Q: The target is a phage-related protein from Sphingomonas: MAQFPTQPVLSRGESPSLFDRVLEDNTVKSDTEGGYEFRRPRFTRARRITFTTGFIALPHADYQTIMAFEAAHTRSLPFTYFDYLHGTFHQVRFDEVKTKYVGVGRNRMWDITIKMTEV

The starting binder is a nanobody, numbered sequentially along its chain: QVQLVESGGGLVQAGGSLRLSCAVSGRILSTDWFGWFRQAPGKEREFVATILWGDGLPLYADSVKGRFTISRDTAKNMVFLQMNSLKIEDTALYYCAVYEIDYDDPYNTRYEPSYWGQGTQVTVSS

Structure prediction before any mutation:
């Protein structure tokens, strides 16, 4: 099973300032006259988590590692992600990977933001 | 089943070093992750470090990166936590734990540790 790369595989770890997790809304909305919203559970299974994470000023070599990993796991191939704040492993798929070049002088560096959702 | 027995805790001065050991018995798979958690009085248990049994790939909490090193000895079925540059806030009961990950289970996509040791106390004094 492929593990999502971070330190020490990369020279820099995920940035805690970019980390977030959101539980899916598993309710079914039904409107009433007057706009009142009523919600009920849609499923009995555990609510999926969507993780946001990323890297700030990641060196170019590590950026290449991330992009190769993303390319190998596009279109529903799951991989393992570790939530280092809660100490849990999750099987996830990529939703979105955003990259922004932030190099300074000869230092080629990247900001990366990643969204992934439990399978 | 997996059983975990920690040892190596004790009293140490701030800035000092300590090495924790975890003796592992039972069935061990190359896909298992072994780790350390800690719990200070009045606080929730928090993740410290984990290591993949097969490859030796480690993962660390931010608070311990650069100071702690997790390792394993597959011949002796041991997991270690080398703790350097200890701080008062590292004082806690340290637990060995194992994640048993079943990659073929379509219904379980979320893994917490399956088994825990009894813990070993680390106390850091100024």
């Amino acid at each position: 099973m492929a593990q999502f790369p971070t330190q020490p595989v990369l020279s820099r770890g995920e940035s805690p300032s970019l980390f977030d997790r959101v539980l899916e809304d598993n309710t079914v909305k039904s409107d009433t006259e007057g706009g009142y919203e009523f919600r009920r559970p849609r499923f009995t299974r555990a609510r999926r988590i969507t993780f946001t994470t990323g890297f700030i000023a990641l060196p170019h070599a590590d950026y290449q590692t991330i992009m190769a990993f993303e390319a190998a796991h596009t279109r529903s191939l799951p991989f393992t992600y570790f939530d280092y704040l809660h100490g849990t492993f999750h099987q996830v798929r990529f939703d979105e990977v955003k990259t922004k070049y932030v190099g300074v002088g000869r230092n080629r560096m990247w900001d990366i933001t990643i969204k992934m959702t439990e399978v | 089943q997996v059983q975990l027995v920690e040892s190596g805790g004790g009293l140490v001065q701030a800035g000092g070093s300590l090495r924790l050991s975890c003796a592992v018995s039972g069935r061990i798979l190359s896909t298992d992750w072994f780790g350390w958690f800690r719990q200070a009085p009045g606080k929730e248990r928090e993740f410290v470090a984990t290591i993949l049994w097969g490859d030796g790939l480690p993962l660390y909490a931010d608070s311990v990166k650069g100071r702690f090193t997790i390792s394993r000895d597959t011949a002796k079925n041991m997991v270690f936590l080398q703790m350097n540059s200890l701080k008062i806030e590292d004082t806690a009961l340290y637990y060995c734990a194992v994640y048993e990950i079943d990659y073929d289970d379509p219904y379980n996509t979320r893994y917490e540790p399956s088994y825990w040791g009894q813990g070993t106390q680390v106390t850091v004094s100024s």

A: All structures and binding effects here are computed predictions, not measurements.

Q: Does L57N make the binder less effective?

A: No, it is predicted to be about equally effective. In CDR2, leucine rests against target Q3, while asparagine only grazes target Q7 and P8. That leucine contact seems dispensable. The starting sequence remains the working design.

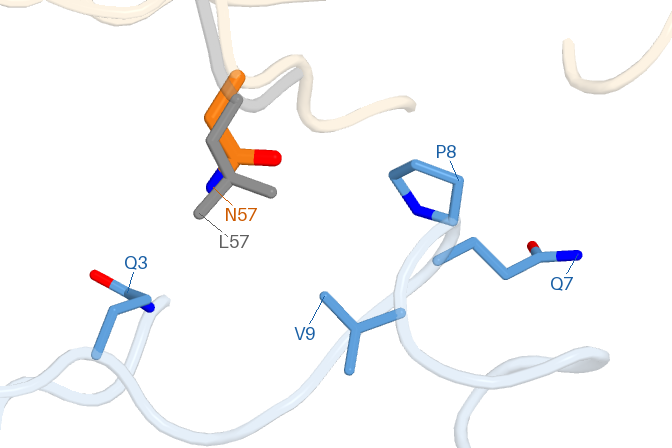
L57N, with the old side chain gray, the new one orange, and target Q3, Q7, P8 and V9 blue. The close-ups each come from a single predicted structure, whose polar contacts are dashed; a bond that most other predictions lack is treated as absent in the text.

Q: Is the Y99R+Y111H mutant predicted to be the better binder?

A: No, far worse. In CDR3, Y99 lies against target F82, G87 and F89 and hydrogen-bonds to the G87 backbone, while Y111 pairs backbones with target F89. The mutant cannot be placed reliably, and the two mutations' effects cannot be separated.

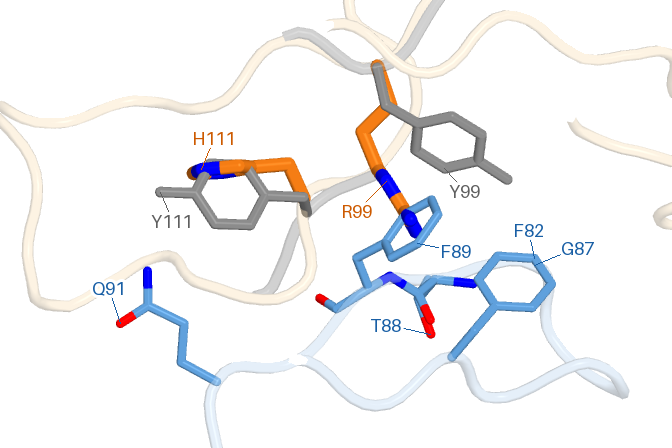
Y99R+Y111H laid onto the working design's pose, beside target F82, G87, F89 and Q91.

Q: Tighter or looser binding after T109S?

A: Tighter, by prediction, so T109S enters the working design. Serine keeps this CDR3 position's backbone hydrogen bond and packing with target Q91, while shedding a methyl group and the contact with target V119. These contacts do not explain the gain.

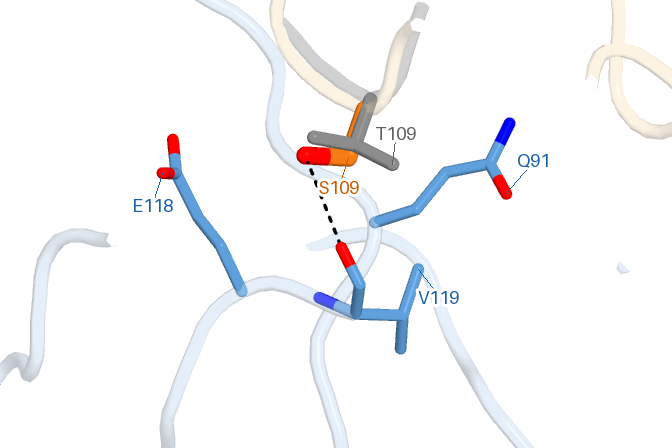
T109S beside target Q91, E118 and V119.

Q: Is Y99S better, worse or a tie?

A: Far worse in the prediction, with no dependable binding geometry. Serine keeps a hydroxyl but lacks tyrosine's ring and reach, so it probably can neither cover target F82 and F89 nor bond to the G87 backbone.

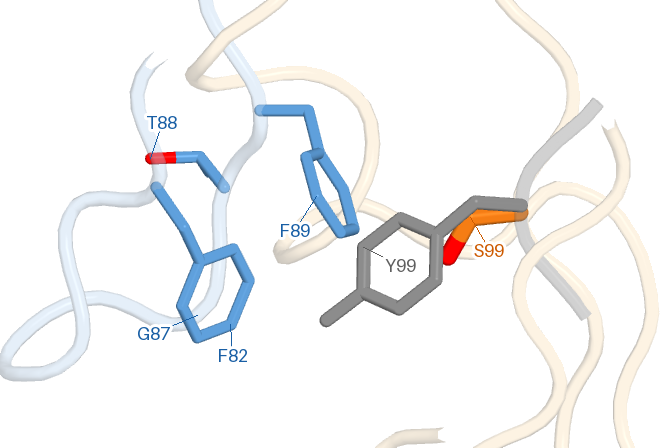
Y99S laid onto the working design's pose, beside target F82, G87, T88 and F89.

Q: What does L57F+I101D do to binding?

A: Predicted binding becomes much weaker. Binder position 57 trades target Q3 for P8 and V9. In CDR3, I101 touches target F89, whereas aspartate finds no lasting partner, and binder T50 loses F89 too. A charge beside that aromatic ring may be costly, though neither mutation is tested alone.

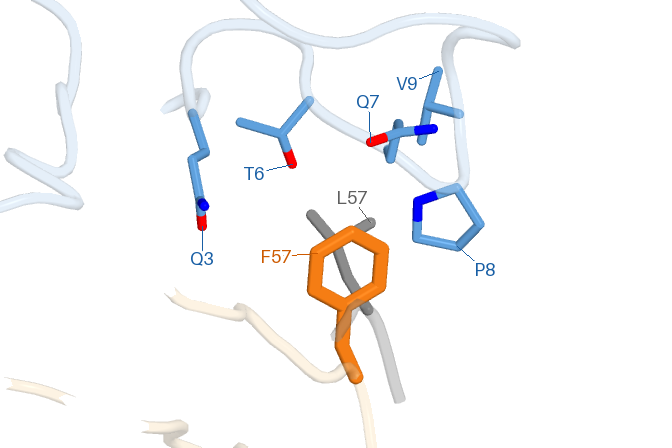
L57F beside target Q3, T6, Q7, P8 and V9.

Q: Does L59V weaken binding?

A: Yes, it is predicted to, so the working design keeps leucine. This CDR2 residue spans target F82 and F89, while the shorter valine reaches only F82. In this setting, the lost hydrophobic contact may matter.

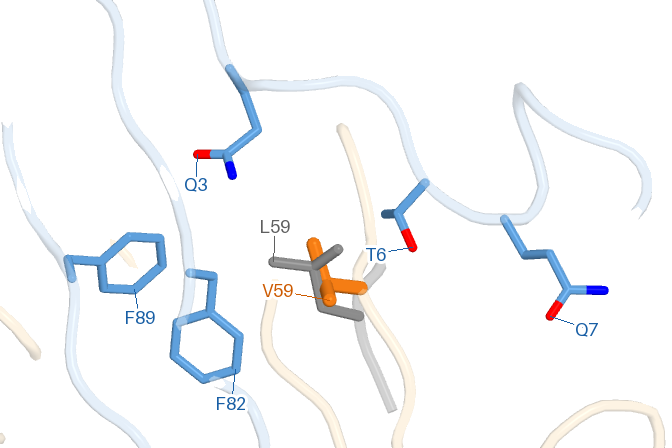
L59V beside target T6, F82 and F89.

Q: Does Y103F render the binder less effective?

A: No, predicted binding is about the same, and tyrosine stays. The CDR3 ring keeps target M1 and adds T80 and Q91, but binder D102 loses a hydrogen bond to Q91 and S109 stops packing against it. Gains and losses may cancel.

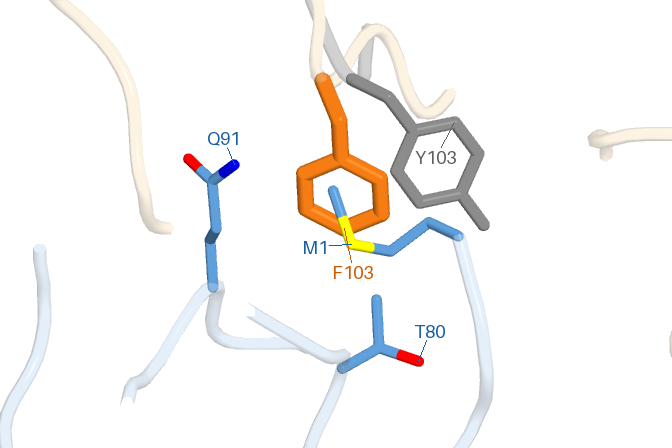
Y103F beside target M1, T80 and Q91.

Q: Is I101Y+Y103L expected to bind better?

A: No, much worse. Y101 touches target T80 as well as F89, but L103 lets go of target M1. Binder W33 also loses target Q3, and Y99 loses target F82, despite new contacts elsewhere. The bulkier residue at 101 may disturb its neighbours, but either mutation could be responsible.

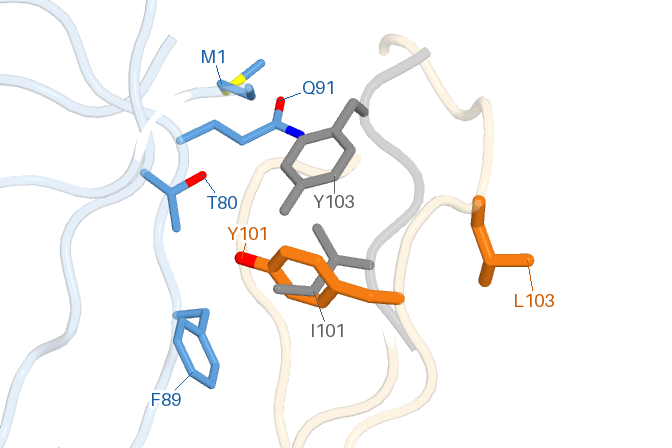
I101Y+Y103L beside target M1, T80, F89 and Q91.

Q: Is binding tighter or looser with L59P?

A: Looser, as modelled. Proline gives up leucine's contacts with target F82 and F89, and binder W33, K65 and Y99 each lose an interaction. Its constrained backbone and missing amide hydrogen may distort this part of CDR2.

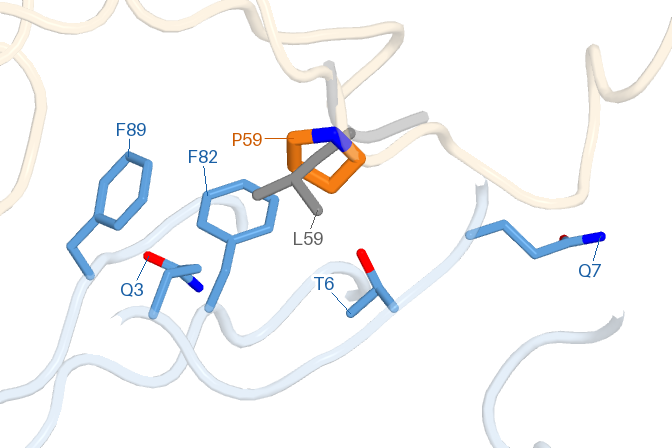
L59P beside target Q3, Q7, F82 and F89.

Q: Better, worse or a tie for E112N+P113T?

A: Predicted far worse, with no trustworthy placement on the target. In CDR3, E112 and P113 only brush target T88 and G87 respectively, so direct contacts explain little. One or both may help hold the loop's shape.

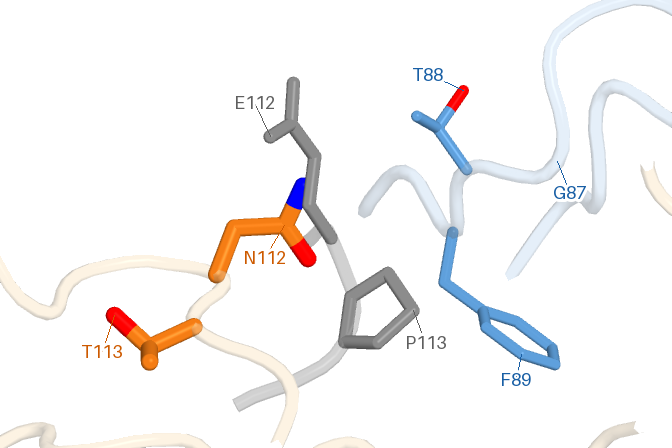
E112N+P113T laid onto the working design's pose, beside target G87, T88 and F89.

Q: What consequence does Y111Q have?

A: Binding is expected to become much weaker. Glutamine preserves the backbone hydrogen bond with target F89 but loses the packing that tyrosine makes with target Q91 in the working design. Binder framework residues F37 and F47 also lose target G87 and Y84 respectively. Backbone pairing alone seems insufficient.

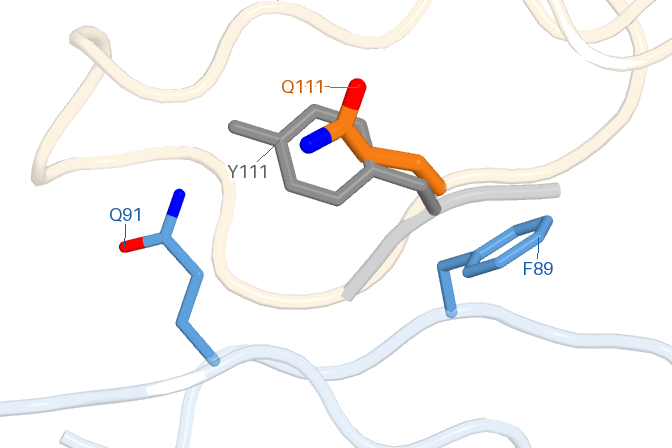
Y111Q beside target F89 and Q91.

Q: Does Y111L weaken binding?

A: Yes, greatly, according to the prediction. Leucine keeps the backbone bond and touches target F89, but binder F37, T50 and K65 each lose an interaction. With polar and aliphatic replacements both faring badly, tyrosine's ring may help seat the binder.

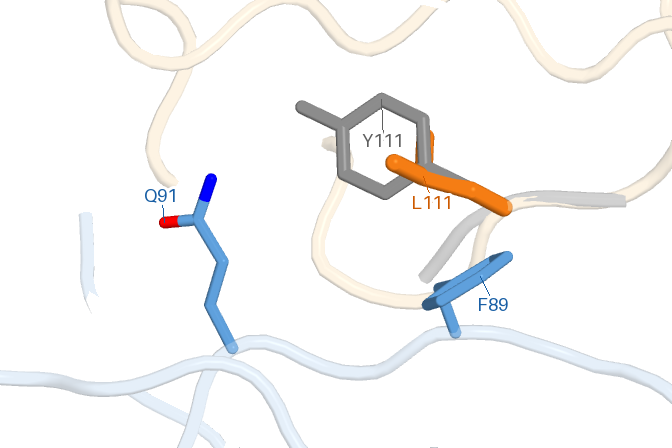
Y111L beside target F89 and Q91.

Q: Does L57N+P58Y leave the binder less effective?

A: No, it is predicted to be more effective, and both mutations join the working design. N57 only skims target T6 through V9. Y58 keeps proline's contact with target P8 and adds packing and a backbone hydrogen bond with Q7, plausibly because replacing proline frees an amide hydrogen.

Binder L59 exchanges target F89 for T6, D62 reaches target P16, and K65 loses its bond to target Q7. The earlier tie for L57N points toward P58Y, though the two may cooperate.

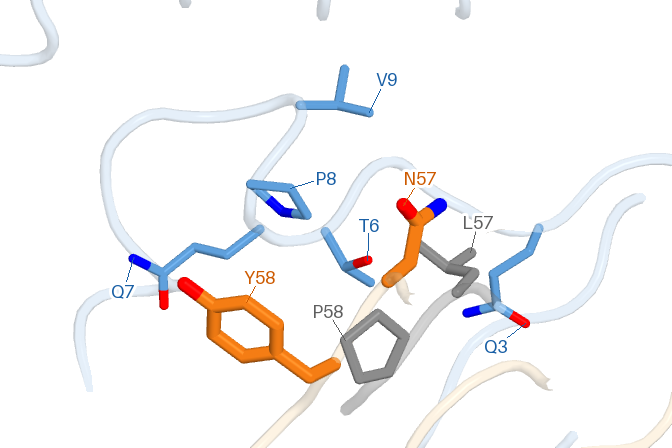
L57N+P58Y beside target Q3, T6, Q7, P8 and V9.

Q: Is Y58N predicted to give a better binder?

A: No, a far worse one. Asparagine scarcely meets target Q7, losing both the backbone bond and the contact with target P8. It too has a backbone amide hydrogen, so a larger side chain is probably needed to hold that pairing in place.

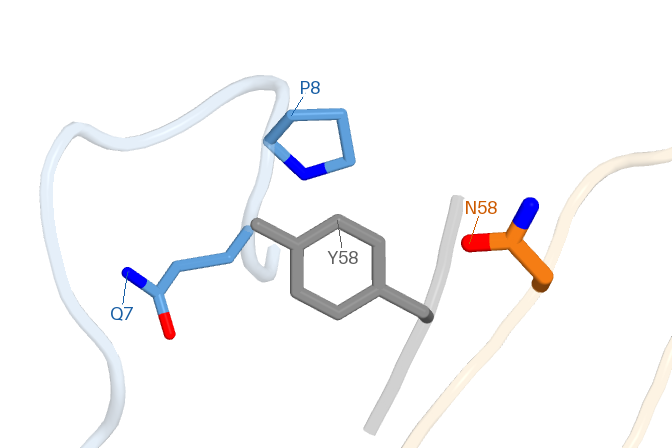
Y58N beside target Q7 and P8.

Q: Tighter or looser with L59V on the current working design?

A: Predicted tighter, and valine is carried forward. It keeps leucine's contacts with target T6 and F82, while binder Y103 loses target T80, which leaves the gain unexplained. The earlier penalty may be absent because leucine here no longer has a contact with target F89 to lose.

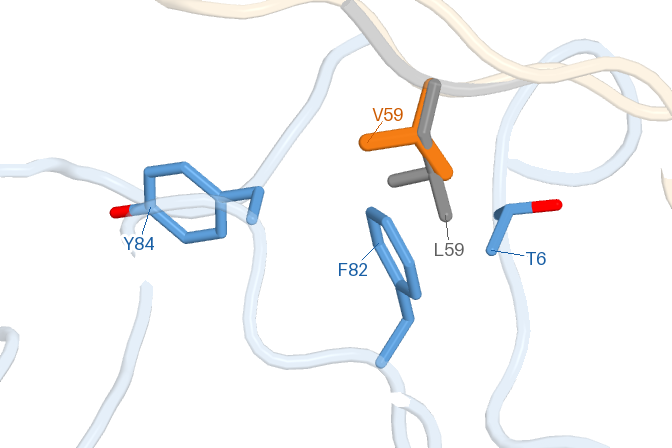
L59V beside target T6, F82 and Y84.

Q: Does Y58R come out better, worse or tied?

A: Worse, as computed, so tyrosine stays. Arginine retains the backbone bond with target Q7 and the contact with P8, but no longer nestles against Q7. A flat ring seems to fit this stretch better than a flexible, charged chain.

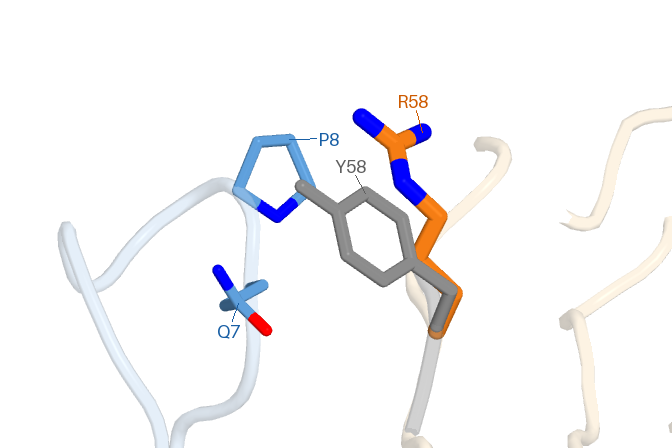
Y58R beside target Q7 and P8.

Q: Which design is best overall?

A: The one carrying L57N+P58Y+L59V+T109S, which has a confidently modelled interface and is predicted to bind far better than the start: QVQLVESGGGLVQAGGSLRLSCAVSGRILSTDWFGWFRQAPGKEREFVATILWGDGNYVYADSVKGRFTISRDTAKNMVFLQMNSLKIEDTALYYCAVYEIDYDDPYNSRYEPSYWGQGTQVTVSS

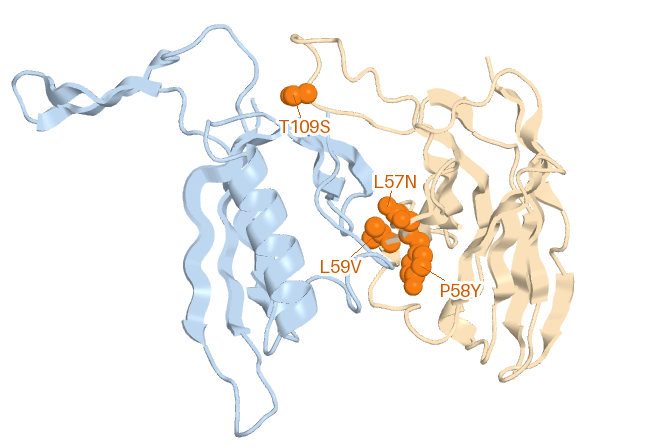
The whole final complex, with the target pale blue, the binder pale orange and the side chains that differ from the start as orange spheres.

Q: What does this target want from a binder?

A: The predictions favor aromatic and hydrophobic cover over target F82, Y84, G87 and F89, supplied by binder Y99 together with W33, F37, F47 and I101. They also favor backbone pairing in two places. In CDR3, S109 and Y111 pair with target Q91 and F89, with serine preferred to threonine at 109 and tyrosine preferred at 111. Between them, binder R110 forms a salt bridge with target E118, though no mutant tests it. In CDR2, Y58 pairs with target Q7 and lies against Q7 and P8.

Binder position 59 does best with an aliphatic side chain: leucine alongside L57 and P58, valine alongside N57 and Y58. Position 57 tolerates asparagine, and 103 tolerates phenylalanine.

The predictions argue against removing the rings at binder positions 58, 99 and 111, or placing proline at 59. On evidence from paired mutations only, they also discourage aspartate or tyrosine at 101 and replacing E112 and P113 together.